Mutating a minibinder against a DUF3368 domain-containing protein

The target is a DUF3368 domain-containing protein from cyanobacteria (Cyanophyceae), and the sequence used here may be just one domain of it. Its binding site is built mostly from helices, with some loop residues, and combines a patch of leucines and valines with several charged side chains.

Target sequence: MTIVSNTSPISNLAKVGQLDLVQQIYRVILIPSAVYEELLDERAGETVITAVQSAVWLEIHSVQNQELVNQLRDRVNVGEAEAIALAVEVKAARLLIDERLGRQAATDLGLRITGVLGILLSR

The starting design, an 87-residue minibinder: MSPSEIRDRRELAALIVPVFYEEDDLAEIARRYRRIIRRARHRFGSRSSEFARVFDSLEDAADSGGEDQKIALIKIFIMFLELERNQ

The two are predicted to dock like this:
Amino acid sequence: MTIVSNTSPISNLAKVGQLDLVQQIYRVILIPSAVYEELLDERAGETVITAVQSAVWLEIHSVQNQELVNQLRDRVNVGEAEAIALAVEVKAARLLIDERLGRQAATDLGLRITGVLGILLSR
Amino acid sequence: MSPSEIRDRRELAALIVPVFYEEDDLAEIARRYRRIIRRARHRFGSRSSEFARVFDSLEDAADSGGEDQKIALIKIFIMFLELERNQ
């Protein structure tokens, strides 16, 4: 079962001290390069950066279908675009994503999505 | 916790979902967030001084901005889940 995540569910859970819950439920999460860069950017804040640096269960994967990424960037930011494209490419069972426009774009492509509140309900 | 308190908690948790995922207007987020906080505080804030302090802290965060408001919504959601589990 392959799970892909965008930036926001990871950063949101880190900010509330619940990031370990993702490992407990899913074990391993794939993130694209743009998402990893966003999570470690100084603008993410030290709480998020520290939590992500400790999260060895995050696997970084490059997106091959850059044409789809470019199409999606008309609607969503680069992290969202790469996360959606990666999820399509690897036939992910779930995409973890919180942003309204990204969630819409993902469901338009037939992806199954789960947000931070859904992860918390799975506890 | 009484059956009516369990129902009120679930209703309040259900109100958080659309505000968190679907609302992008900061003024509307602030309005809905404050309503959720006030209802939760009214119903559950008197159960302990700890809950009262948590709700005061979350209400202060509501005045900080939209991103802080969304984090506060997550924290309230967690608190509702933990109340249910400690039942």

Nothing here has been measured, so every structure and every effect on binding is a computational prediction.

The binder meets the site mainly through helices 1 and 4. In helix 1, Val17, Phe20 and Tyr21 gather around target Leu117, while Asp24 in the following loop pairs with target Arg100. In helix 4, Glu67, Ile71, Ile74 and Lys75 cover the surface formed by target Asn12, Lys15 and Val16. Further along, binder Phe77, Ile78 and Leu81 all touch target Leu120, and binder Arg85 lies near target Arg123. Each step makes one mutation in the parent, meaning the best binder so far.

Step 1 is Y21E in helix 1, and computationally this binder compares unfavorably with the parent. Tyr21 rests against target Asp98, Arg103, Gly115 and Leu117 and hydrogen bonds to the backbone of Val116 and Leu117. Glu21 touches only target Leu121. Binder Val17 also loses target Leu117, and binder Asp24 loses target Arg100. A shorter, charged side chain probably cannot replace a ring that both packs and positions a hydroxyl. Tyr21 stays.

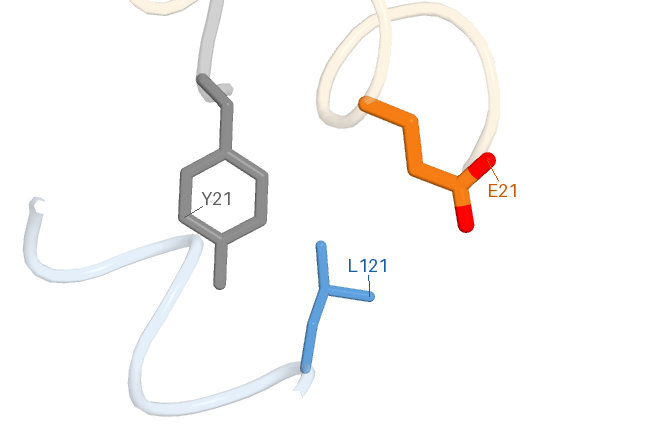
Y21E near target Leu121, with the old binder laid onto the new pose, the old side chain in gray, the new one in orange and the target residue in blue. Only one of the repeated predictions is pictured each time, with dashes for its possible hydrogen bonds; the text goes by what most predictions agree on, which may be fewer bonds.

In step 2, the F20I variant, the binder's predicted hold on the target is stronger. Phe20 in helix 1 touches target Asp98, Val116 and Leu117, whereas Ile20 keeps only Leu117. Binder Asp24 also stops packing against target Arg100, although their salt bridge survives. A compact aliphatic group may fit more easily than a ring beside the acidic Asp98, but the contacts alone do not explain the gain. F20I is carried forward.

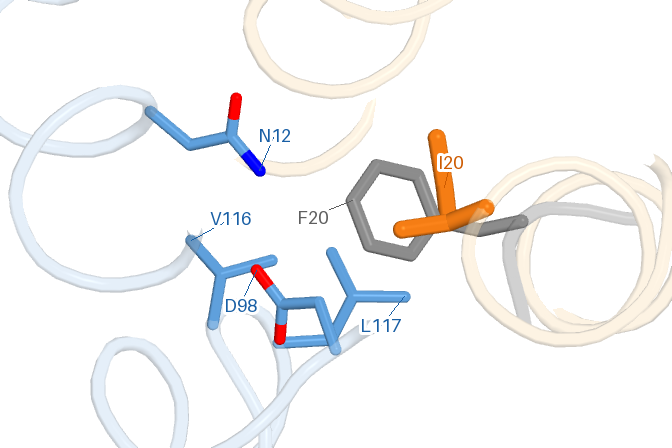
F20I with target Asn12, Asp98, Val116 and Leu117.

Step 3, F77V in helix 4, is likely very detrimental to binding relative to the parent. Phe77 lies across target Leu117, Leu120 and Leu121, and with valine the binder can no longer be placed reliably on the target. Valine is hydrophobic but presumably too short to span these leucines. The mutation is dropped.

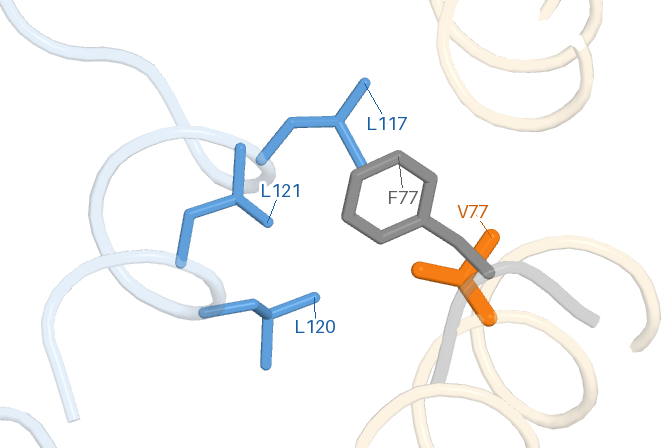
F77V with target Leu117, Leu120 and Leu121.

Step 4, F77R, is likely a major setback. The modelled complex is too uncertain to assign contacts to Arg77. Arginine has the length that valine lacks, but it would bring a charge onto the target's leucines, which suggests that reach alone is not enough. The parent keeps Phe77.

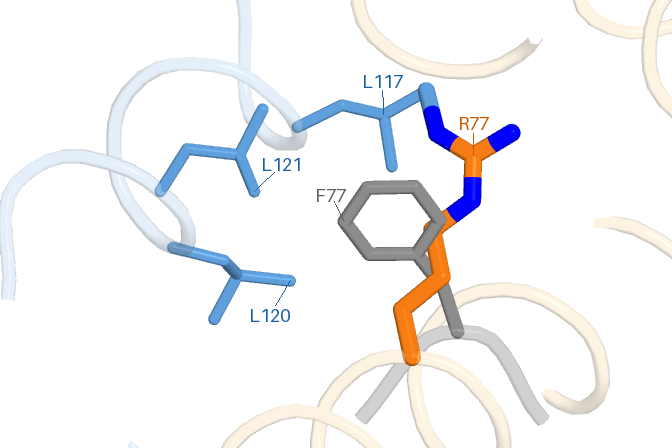
F77R with target Leu117, Leu120 and Leu121.

For step 3's position again, step 5 tries F77A, and the prediction is severely impaired binding. No dependable binding arrangement emerges here either. Alanine amounts to deleting the ring, which probably leaves the target's leucine patch uncovered. The parent still carries only F20I.

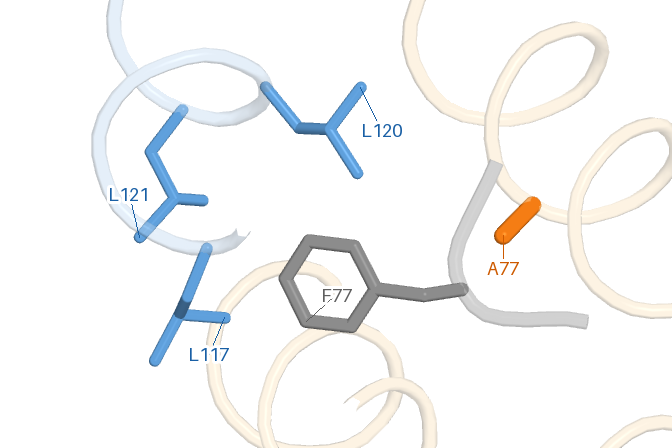
F77A with target Leu117, Leu120 and Leu121.

Step 6 introduces I6R, early in helix 1, and its computed binding compares favorably with the parent's. Neither isoleucine nor arginine makes a lasting contact with the target here, so the interface offers no explanation. Arginine generally suits an exposed helical position better than isoleucine, so an effect on the binder's own fold is possible. The parent now carries I6R and F20I.

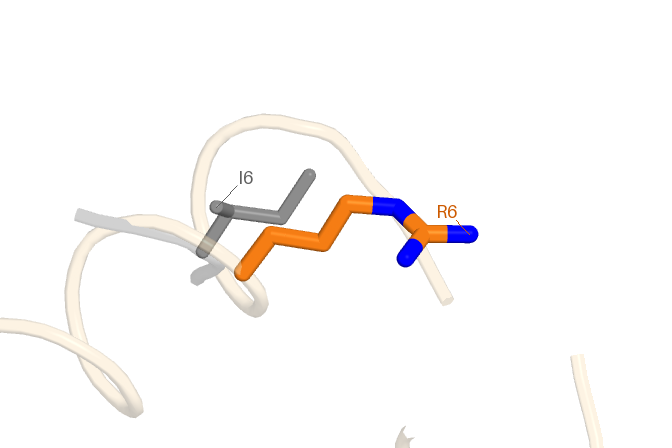
I6R, with no target residue close enough to be drawn.

In step 7, the R32Q variant, the predicted hold is much weaker. This helix 2 position does not consistently touch the target before or after the change. Losing the positive charge might disturb interactions within the binder, though that is a guess. Arg32 is retained.

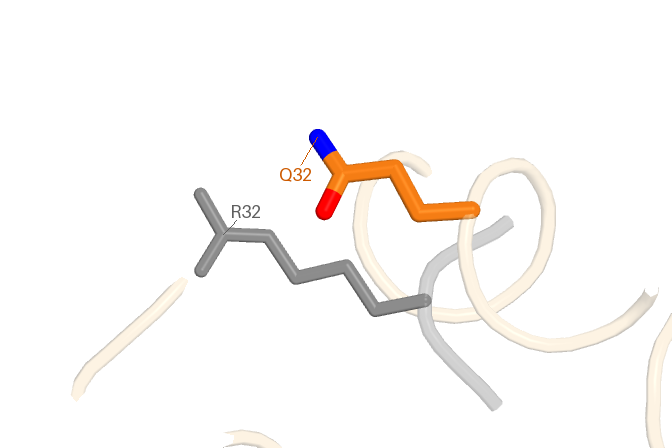
R32Q, with the old binder laid onto the new pose and no target residue near enough to show.

Step 8, V19A, is likely to be highly detrimental to binding. Although it sits among the contact residues of helix 1, position 19 has no stable partner on the target as either valine or alanine. The larger side chain may help support the helix, but the contacts give no direct reason. The parent is unchanged.

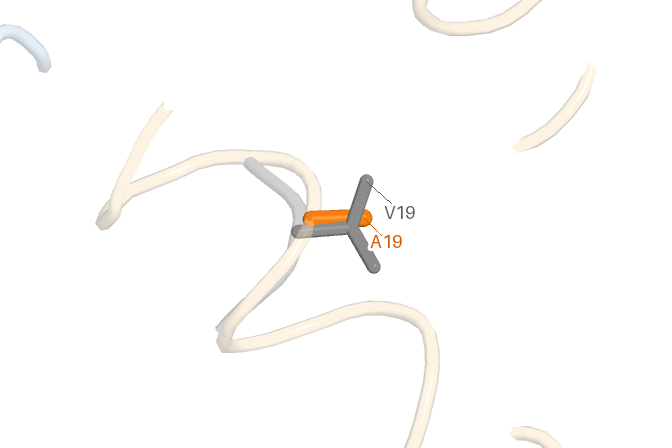
V19A, with no target residue within drawing range.

Step 9, V54S in helix 3, is likely a large setback. Neither residue engages the target steadily, yet the salt bridge from binder Asp24 to target Arg100 disappears. One reading is that a small polar residue loosens the binder's internal packing and shifts the interface indirectly. Val54 stays.

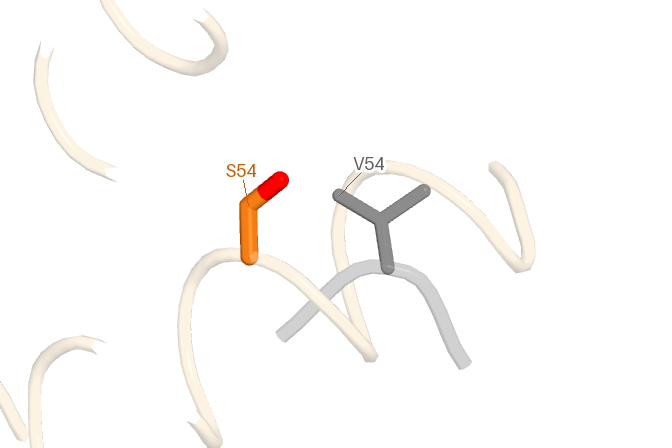
V54S, with the old binder laid onto the new pose and no target residue close enough to appear.

The prediction for step 10, V17S in helix 1, is impaired binding. Val17 sits against target Leu117, while Ser17 only grazes it. Binder Ile16 now packs against that leucine, but binder Asp24 loses its salt bridge to target Arg100. Serine is probably too small and polar for this hydrophobic contact, and it is not kept.

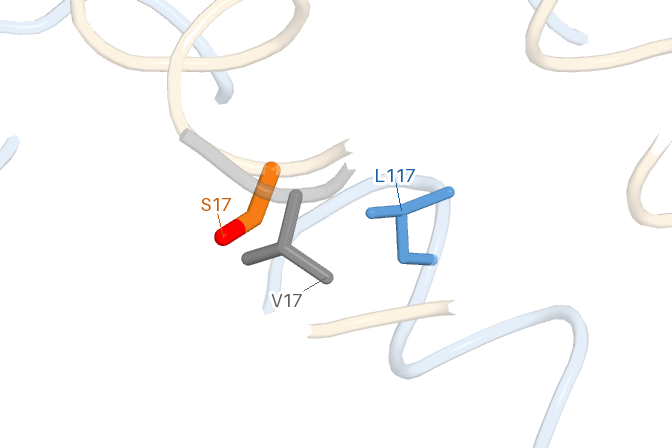
V17S with target Leu117.

Step 11 makes L83F in helix 4, and computationally it binds less well than the parent. Neither side chain has a persistent target contact, so the cause is unclear. The bulkier ring may fit poorly within the binder. Leu83 remains.

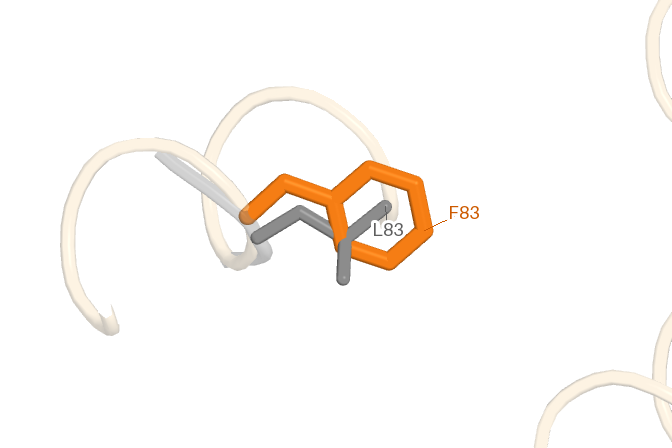
L83F, with no target residue near enough to be drawn.

Step 12 repeats F77V, now with I6R present, and the predicted hold is again far weaker. The ring that covers target Leu117, Leu120 and Leu121 is gone, and the binder's placement becomes unreliable. The gain from I6R evidently does not compensate, and Phe77 stays.

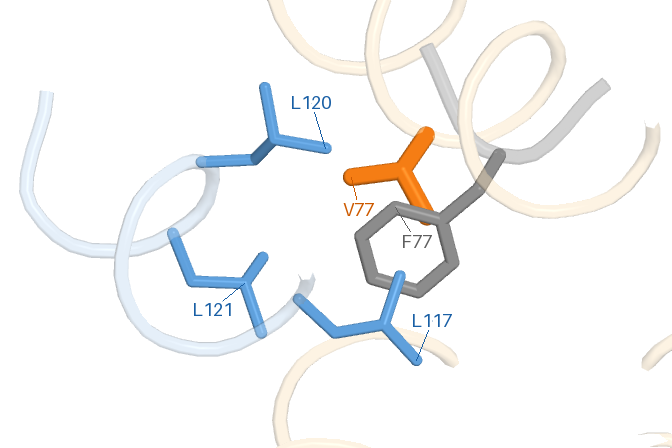
F77V shown against target Leu117, Leu120 and Leu121.

Step 13, I16V in helix 1, is likely very harmful to binding. Ile16 only brushes target Leu117, whereas Val16 packs against it, so the contacts do not account for the loss. Isoleucine's extra carbon may matter to the binder's own packing. A new contact is no guarantee of a better design, and the mutation is discarded.

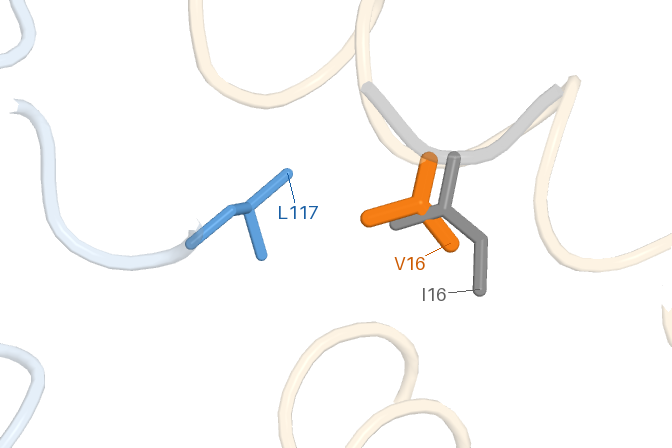
I16V with target Leu117.

Step 14, K75Y in helix 4, is likely a serious setback. Both lysine and tyrosine lean on target Val16, which leaves the difference unexplained. Lysine can offer its flexible hydrocarbon stem while keeping its charge in water, and a rigid ring may be harder to accommodate. Lys75 is kept.

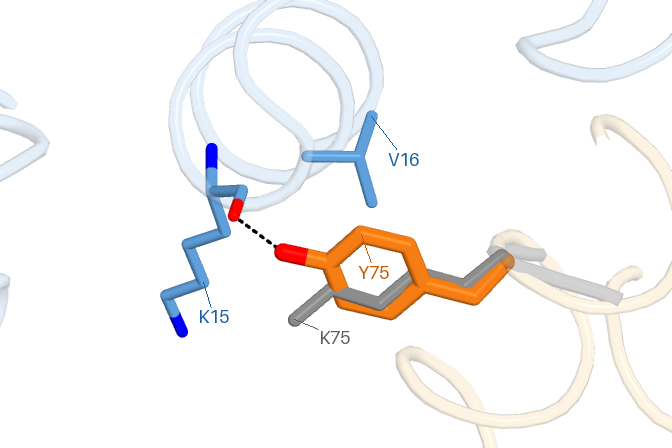
K75Y with target Lys15 and Val16.

For step 15, R85W near the end of helix 4, the computed result is greatly impaired binding. In the parent, Arg85 packs against target Arg123 despite their shared positive charge. Trp85 removes that apparent repulsion but makes only a glancing contact. The packing, or arginine's suitability for a helix end, may outweigh the charge penalty. Arg85 stays.

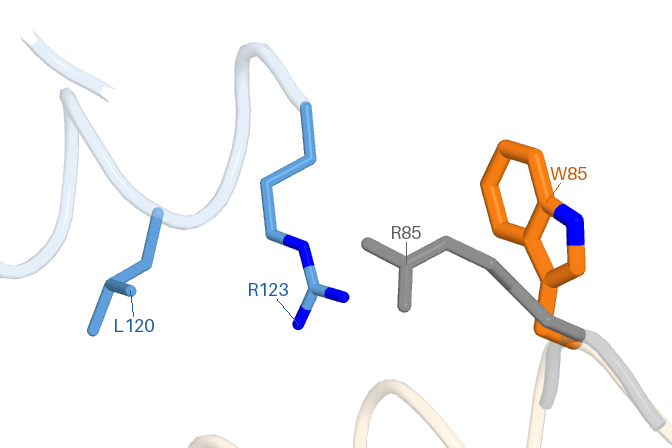
R85W with target Leu120 and Arg123.

Step 16 is Y21R, and its modelled binding compares very unfavorably with the parent's. Arg21 gives up tyrosine's backbone hydrogen bonds and lies against target Arg100 and Arg103, close to the latter's like charge. Elsewhere, binder Ile16 gains target Leu117, binder Ile20 gains target Val116, and binder Lys70 hydrogen bonds to target Asn12. Meanwhile binder Val17 and Ile71 lose target Leu117 and Asn12 respectively, and binder Asp24 loses its salt bridge. Since glutamate also fares poorly here, the shared problem is probably the missing ring and hydroxyl, perhaps compounded by repulsion. Tyr21 is retained.

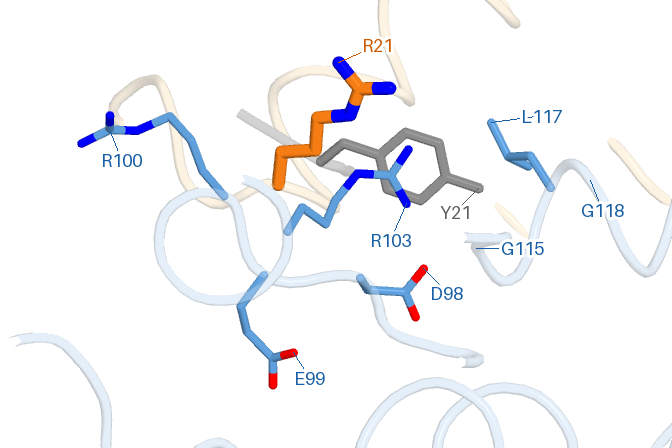
Y21R with target residues including Asp98, Arg100, Arg103 and Leu117.

In step 17, the E22W variant, the hold on the target is predicted to be much weaker. Glu22 in helix 1 scarcely reaches target Arg100, while Trp22 packs against it and adds a hydrogen bond involving the backbone. Those gains do not explain the result. Removing a negative charge near the target's arginines may cost more than the ring returns. The mutation is dropped.

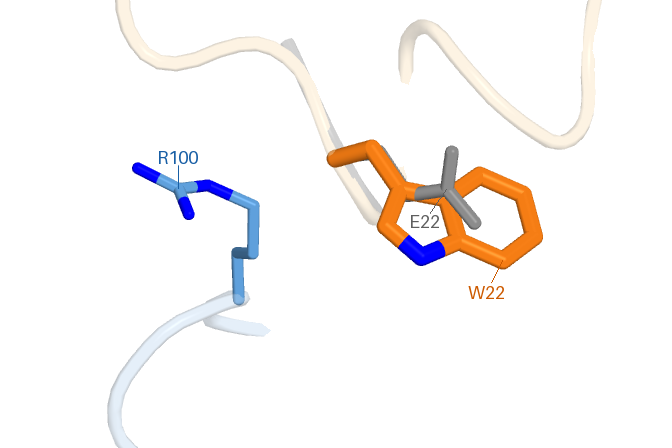
E22W with target Arg100.

The best design overall carries I6R and F20I. It is predicted to bind far better than the starting design, and its interface is modelled with confidence.

Final sequence: MSPSERRDRRELAALIVPVIYEEDDLAEIARRYRRIIRRARHRFGSRSSEFARVFDSLEDAADSGGEDQKIALIKIFIMFLELERNQ

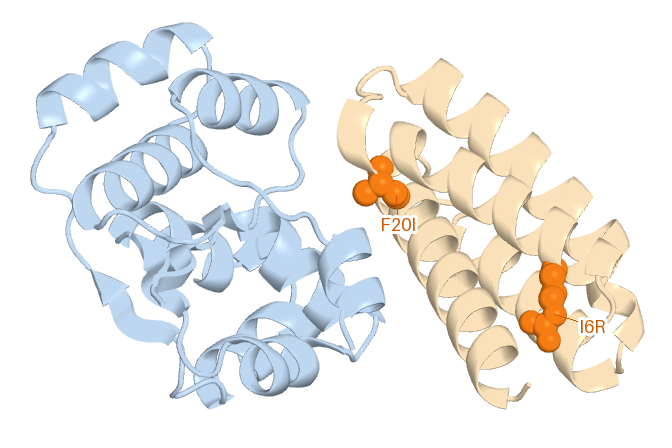
The whole final complex, with the target in pale blue, the binder in pale orange and the side chains changed by I6R and F20I as orange spheres.

The predictions favor a binder that covers the target's leucine patch from two helices. Position 77 appears to need a large hydrophobic side chain across target Leu117, Leu120 and Leu121, with phenylalanine far ahead of valine, alanine or arginine. Position 21 favors tyrosine, which combines packing with hydrogen bonds to the target backbone. Beside it, valine at 17 and isoleucine at 20 suit target Leu117. Binder Ile71, Ile74, Ile78 and Leu81 extend the packing, and binder Asp24 and Glu67 form salt bridges with target Arg100 and Lys15, although none of these is tested by mutation.

The predictions argue against small or charged residues at binder position 77, either charge at 21, serine at 17, and large aromatics in place of Glu22, Lys75, Leu83 or Arg85. Positions with little or no target contact matter too: the favored binder has arginine at 6 and keeps Ile16, Val19, Arg32 and Val54.